Engineer: The target is a DUF4945 domain-containing protein from Bacteroides, possibly one domain of it: MLLAVLSLSSCYDRSVLDDKGLNYFMPIAENVQYTQDNATVTLTWKIPTEVPEEFIRPIAVQIQVVENDIYRDRITLVNEETSHAFTIDPAKKYRYIVKLVGTFTGDAQETGRTSSVTSKGVIIKIE

The starting antibody Fv, numbered sequentially along each chain (H: heavy, L: light, target residues unprefixed), is: VH: QVQLQESGPGLVAPSQSLSITCTVSGFSLIYAAINWVRQPPGKGLEWLGMIWSEGYTLYNSALKSRLSISKDNSKSQVFLKMNSLHTDDTARYYCARRKNRAMDYWGQGTTLTVSS VL: DIVLTQSPASLSASVGETVTITCRASGNVDGILAWYQQKQGKSPQLLVYYASNLKDGVPSRFSGSGSGTQYSLKINSLQPEDFGSYYCQHSLRSPATFGGGTKLEIK

Modelled complex:
Amino acid sequence: MLLAVLSLSSCYDRSVLDDKGLNYFMPIAENVQYTQDNATVTLTWKIPTEVPEEFIRPIAVQIQVVENDIYRDRITLVNEETSHAFTIDPAKKYRYIVKLVGTFTGDAQETGRTSSVTSKGVIIKIE
Amino acid sequence: QVQLQESGPGLVAPSQSLSITCTVSGFSLIYAAINWVRQPPGKGLEWLGMIWSEGYTLYNSALKSRLSISKDNSKSQVFLKMNSLHTDDTARYYCARRKNRAMDYWGQGTTLTVSS
Amino acid sequence: DIVLTQSPASLSASVGETVTITCRASGNVDGILAWYQQKQGKSPQLLVYYASNLKDGVPSRFSGSGSGTQYSLKINSLQPEDFGSYYCQHSLRSPATFGGGTKLEIK
């Protein structure tokens, strides 16, 4: 009961929080792929050419790093980068969650919106 | 080949209502924001309001009680409605696409004359 | 509401001259200012956005500058096709007001 509840509660809580943060208004990163050369994993993606006009350009990219099913890190790329490289431990399991972050222009916030929204995560698992 | 084109009734009596349609092509309204601007004969430009891509609207406060902006994304159309017309509403009416916090493409405009 | 005051209201110049049109804002617009050209009987056309960025296809003889409350549009080596009216406009916040316009006539 205790050990099972602790494991389920941890995974469930993170999954629910990620889903609750989704906003269909912000499109997802396109063509998320990876290549691997030994311990170097390189993610690549495309930022959609059309995004809501409400957002400031450049669009930010957020990458969450999950190592052995544990959230380890989050990086933010602010210049519409289309690639990023990670050094991994080949003995461990990795997945990455790629999200786009839109920040509203000041006048777009006049409608009572929050200052930013985050897309659904695109999950890429290193096999 | 971004285009916007306005169409409206041309001549309307005072106290009646106006409906102008902006039809767009070469871009998707789903992600676009569209402004409405008018220009009385021989005078300058007046911002009327706008519709954001998600459908939220902002209006010029002086005209807010008489204006309504809406859109139909599937038809690529944006609508301007104005109630209780006055002769002072005689103007050329434009729709224009917002890009980079400016109006990068404008329609040709449609003239509304409010006269008995 | 932010009020934009353009000067001069009208101006005559010869082909080949350099002219400058100014736009003064009643409050800071943070460089969120655009310039438009309107030829007689035509729709306005965007020239400059964010105070100094030329829209693609606008001749390099046009340039915008300024910050805060003071902005300018400069036209180097004036051409016959440059006559018409010029408007500044801000989009800092609603309403997105326009200046009163400057009419440029060729001598």

Analyst: All structures and binding effects here are computed predictions, not measurements.

Engineer: The first step makes H:Y31->E, H:L58->V, H:N100->G and L:R93->V. H:Y31 packs against E50, V51 and P52, and H:L58 against T111. The H:N100 backbone hydrogen-bonds to E53, while L:R93 grazes D107 and E110.

Analyst: Predicted affinity falls sharply, so the start remains the parent sequence. No reliable pose emerges. A glutamate near acidic E50 may be repelled, but the edits cannot be separated.

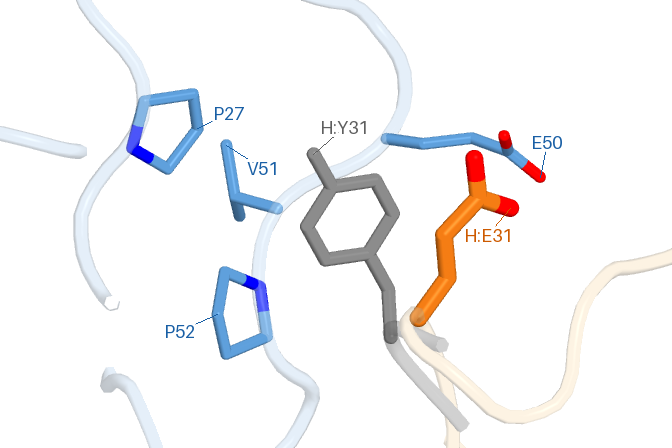
H:Y31->E laid onto the earlier pose near E50, V51 and P52, with the old side chain gray, the new orange and target residues blue. Each close-up shows one of several predicted models, with close polar atoms joined by dashes; a bond that most other predictions lack is treated as absent in the text.

Engineer: What about H:W52->F and H:E54->F, in CDR-H2? The tryptophan contacts E54, D107 and A108. The glutamate touches F25 and hydrogen-bonds through its backbone to target E54.

Analyst: Computed binding goes up, and this becomes the parent sequence. H:F52 adds T111. H:F54 keeps the backbone bond and nestles among Y24, F25, P52, E54, F55 and F104. That largely hydrophobic patch probably suits a ring better than a charge, though either edit may contribute.

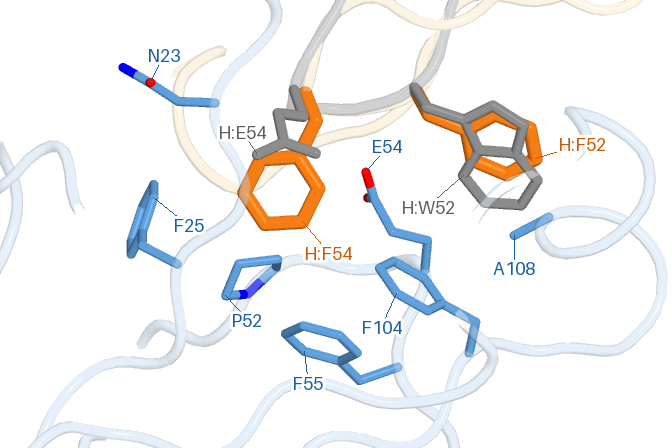
H:E54->F and H:W52->F, with the old binder laid onto the new pose, near F25, P52, F55, F104 and A108.

Engineer: Next come H:G55->K and H:Y56->H. The glycine has no steady contact; the tyrosine lies against L22, Y24, T111 and R113.

Analyst: It ranks higher, and both edits carry forward. H:H56 keeps only T111 and R113, H:K55 finds no stable partner, and H:K99 gains a salt bridge to E53. Added positive charge may suit this acidic surface, but the local contacts don't explain the gain.

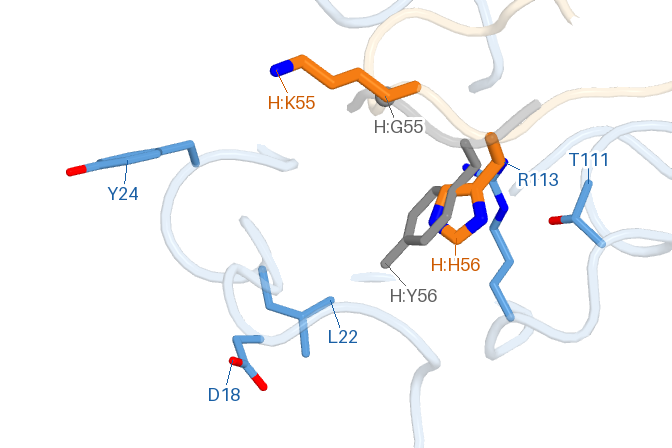
H:Y56->H and H:G55->K with D18, L22, Y24, T111 and R113.

Engineer: Consider H:F52->Y, H:H56->Q, H:R101->H and L:S94->H. H:F52 meets E54, D107 and A108, and H:H56 meets T111 and R113. H:R101 touches T105 and pairs with D107; the L:S94 backbone bonds to E110.

Analyst: The predicted effect is strongly negative, so none is kept. H:Y52 hydrogen-bonds to D107 and H:Q56 to E110, but the H:R101 salt bridge, the L:S94 bond and the bond from H:R98 to T105 disappear. A mostly neutral histidine likely cannot replace arginine's charge.

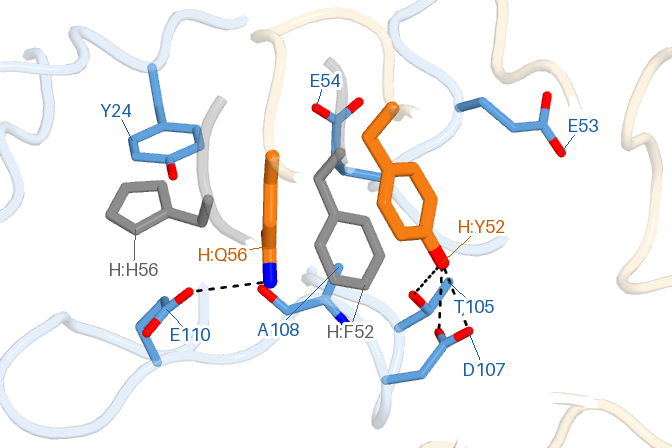
H:F52->Y and H:H56->Q near E54, D107, A108 and E110.

Engineer: And H:F52->L, H:T57->V, H:L58->F and L:S91->L? H:F52 has the same partners, H:L58 rests on D107, H:T57 brushes T111 and L:S91 brushes D107.

Analyst: This ranks far below the parent sequence. H:L91 is not involved: it is the light chain's L:L91 that now meets D107, which H:L52 and H:F58 both leave. H:H56 loses T111 and R113. The reshaped CDR-H2 probably fits less well.

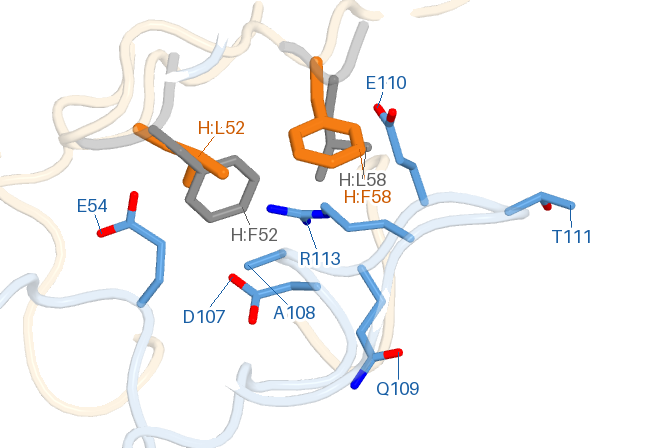
H:F52->L and H:L58->F near D107, A108, T111 and R113.

Engineer: Take H:A32->K and H:S53->W. The alanine skims E53, and the serine bonds to E54 through both backbone and side chain.

Analyst: Computed binding drops steeply, and the pair is discarded. H:W53 reaches P52, F55 and F104, but H:K32 has no steady partner and H:Y31 loses V51 and its backbone bond to E53. The extra bulk may displace CDR-H1.

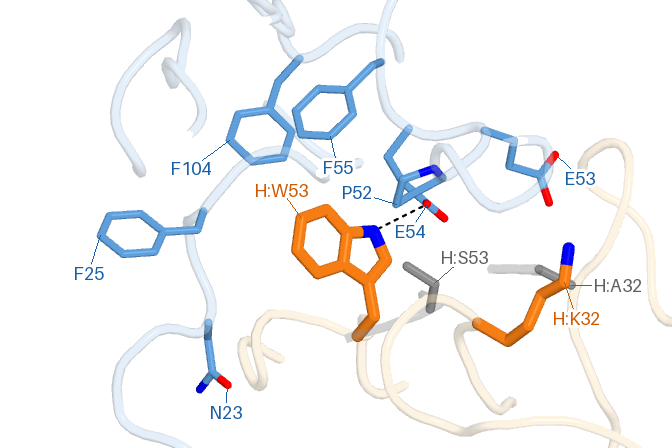
H:S53->W and H:A32->K near P52, E53, E54, F55 and F104.

Engineer: What if H:F54->E accompanies H:R101->L? The ring fills the patch around F25, and the arginine contacts T105 and D107.

Analyst: Predicted affinity is much lower, so both are rejected. The pose changes, leaving H:E54 without steady contact and H:L101 against Y24. Removing both a hydrophobic anchor and a salt bridge plausibly explains it.

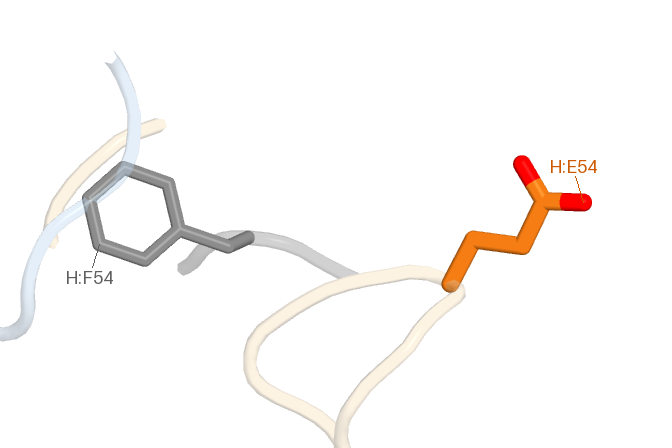
H:F54->E, with the old binder laid onto the new pose and no target residue close enough to draw.

Engineer: Now H:L58->I and H:R98->K. The leucine touches D107. The arginine lies against E53, hydrogen-bonds to T105 and pairs with D107.

Analyst: It ranks far lower, and the parent sequence stands. H:K98 keeps the salt bridge but loses T105, while H:I58 only grazes E110 and T111. Charge alone may not substitute for arginine's branched hydrogen-bonding tip, though the leucine's shape could matter too.

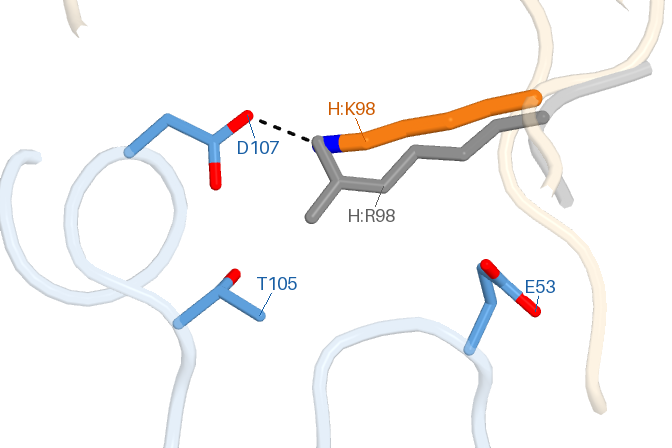
H:R98->K with E53, T105 and D107.

Engineer: How about H:A33->T, H:S53->A, L:L92->V and L:R93->K? H:A33 touches E53, and H:S53 bonds to E54. Both light-chain residues skim D107, and L:R93 also E110.

Analyst: The predicted effect is positive, giving a new parent sequence. H:T33 hydrogen-bonds to E53, and H:A53 meets P52 while keeping its backbone bond. E53 gains a salt bridge with H:R98 but loses its links to H:K99 and H:N100. The light-chain contacts stay faint, so the small heavy-chain residues are the likelier contributors.

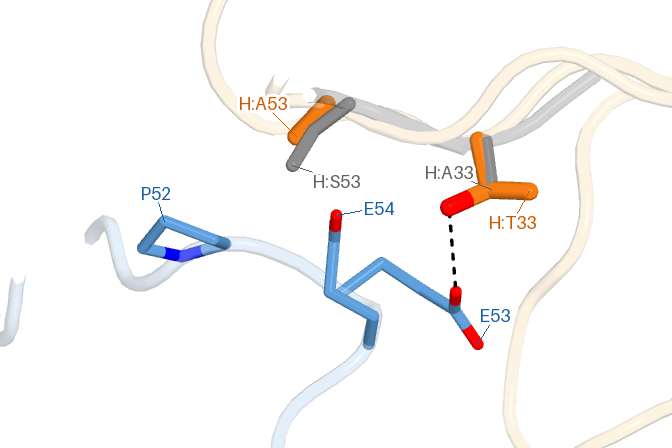
H:S53->A and H:A33->T with P52, E53 and E54.

Engineer: Then H:F52->T and H:R101->K. The ring spans E54, D107, A108 and T111; the arginine still holds T105 and D107.

Analyst: Computed binding goes down heavily, with no dependable pose, and neither edit stays. Threonine may be too small for that space, or lysine a poor substitute.

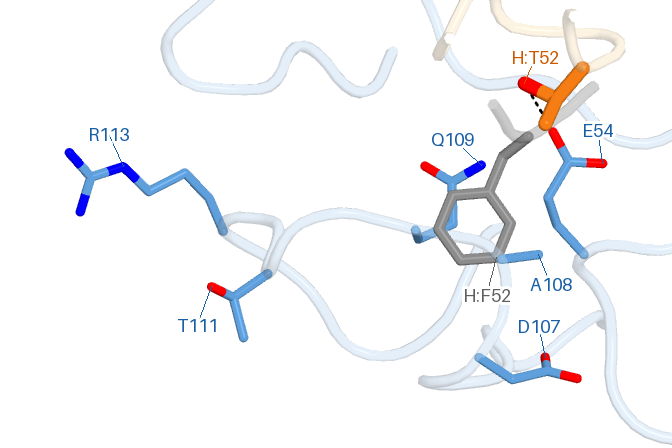
H:F52->T near E54, D107, A108 and T111.

Engineer: What do H:L58->T and L:S91->D do? The leucine contacts D107 and T111, and the serine just reaches D107.

Analyst: Predicted affinity falls a long way, so they are dropped. H:T58 loses steady contact, and L:D91 puts negative charge beside D107. Repulsion may drive the accompanying shift in pose, which costs H:Y31 and H:T33 their bonds to E53.

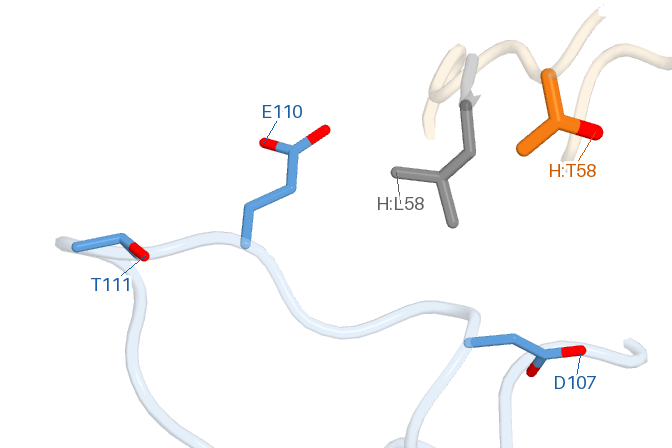
H:L58->T with D107, E110 and T111.

Engineer: Consider H:T33->V and L:S94->T. The threonine hydrogen-bonds to E53, and the serine backbone to E110.

Analyst: The ranking is essentially unchanged, and the parent sequence stays. H:V33 keeps its packing but loses the bond, while L:T94 adds one to E110. E53 trades H:R98 for H:K99 and H:N100. These changes may cancel, suggesting that the H:T33 hydroxyl is dispensable.

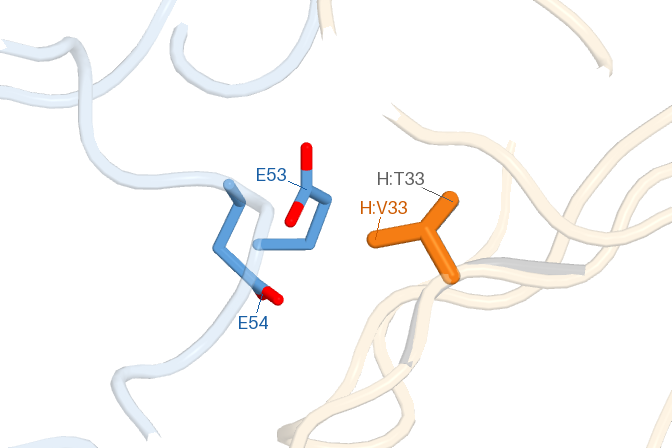
H:T33->V with E53 and E54.

Engineer: Next are H:Y31->S, H:T57->S, L:K93->R and L:S94->G. H:Y31 covers E50, V51 and P52, and L:S94 bonds to E110. H:T57 brushes T111; L:K93 brushes D107 and E110.

Analyst: The predicted effect is heavily negative, and all are set aside. There is no trustworthy pose to interpret, though losing the tyrosine ring is a plausible cause.

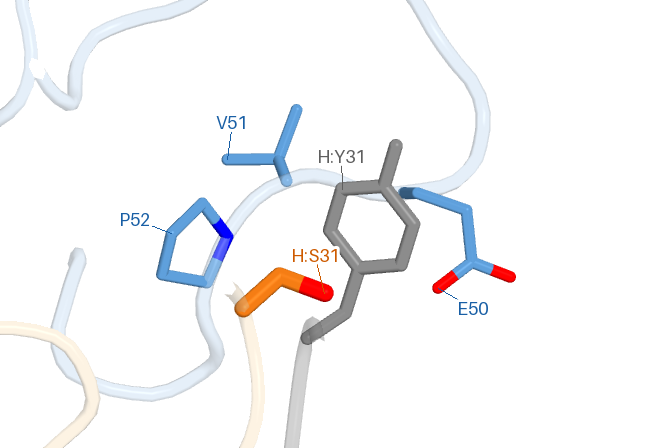
H:Y31->S with E50, V51 and P52.

Engineer: And H:Y31->K with L:K93->I? The tyrosine covers E50 to P52, with a backbone bond to E53. The lysine sits loosely by D107 and E110.

Analyst: This ranks much lower and isn't retained. H:K31 keeps E50 and the backbone bond, and bonds to the T49 backbone, but leaves V51 and P52. L:I93 remains marginal, and H:F52 loses D107 and T111. Favorable charge apparently doesn't make up for the ring's packing.

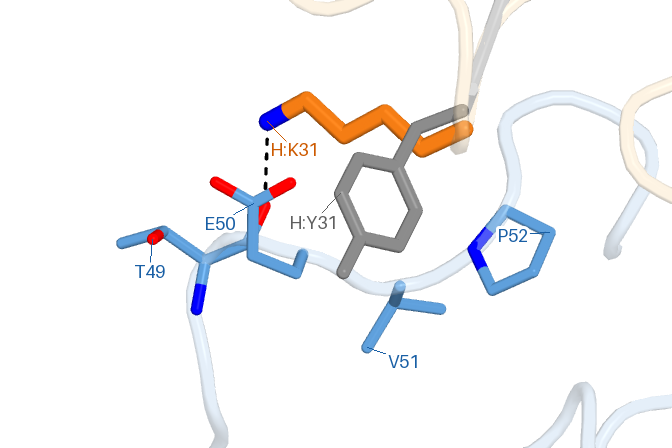
H:Y31->K with T49, E50, V51 and P52.

Engineer: What about H:Y31->L and H:T33->V? Both old residues bond to E53, and the tyrosine also covers E50 to P52.

Analyst: Computed binding goes down sharply. H:L31 touches P27 and P52, losing E50, V51 and the backbone bond; H:V33 only packs against E53. Since the valine was tolerated earlier, leucine is the likelier cause.

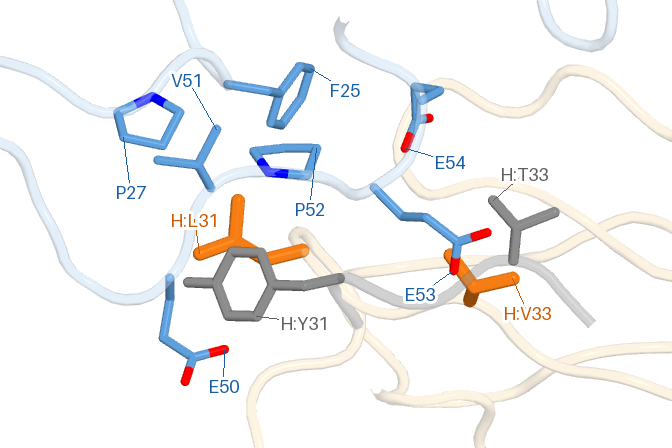
H:Y31->L and H:T33->V near P27, E50, V51, P52 and E53.

Engineer: Which design is best overall?

Analyst: The parent sequence from step nine, which also carries the edits of steps two and three. It ranks far above the start, with a confidently predicted interface: VH: QVQLQESGPGLVAPSQSLSITCTVSGFSLIYATINWVRQPPGKGLEWLGMIFAFKHTLYNSALKSRLSISKDNSKSQVFLKMNSLHTDDTARYYCARRKNRAMDYWGQGTTLTVSS VL: DIVLTQSPASLSASVGETVTITCRASGNVDGILAWYQQKQGKSPQLLVYYASNLKDGVPSRFSGSGSGTQYSLKINSLQPEDFGSYYCQHSVKSPATFGGGTKLEIK

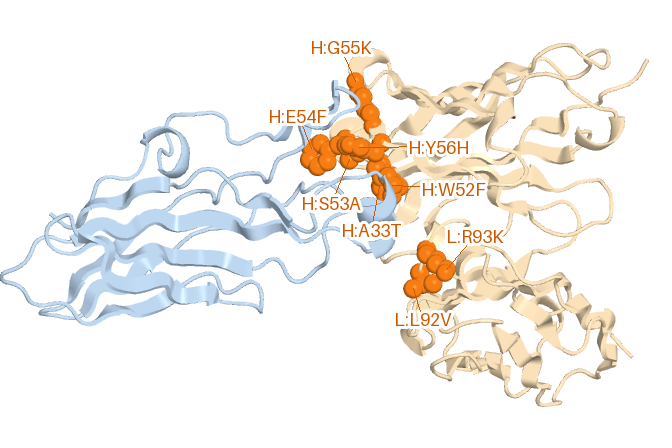
The final complex, with the target pale blue, the binder pale orange and side chains that differ from the start as orange spheres.

Engineer: So what does this target want?

Analyst: Edits always came in groups, so individual preferences are inferred. The predictions favor three aromatic anchors: H:Y31 along E50 to P52, H:F52 against E54, D107, A108 and T111, and H:F54 in the patch of Y24, F25, F55 and F104.

They also favor arginines at H:98 and H:101 to pair with D107, with H:R98 reaching E53 and T105 too. Around these go small residues at H:33 and H:53, lysine and histidine at H:55 and H:56, leucine at H:58, and serine or threonine at L:94, whose backbone bonds to E110.

They disfavor acidic side chains near E50 or D107, bulk at H:32 and H:53, and replacing the anchors or arginines, even with similar residues.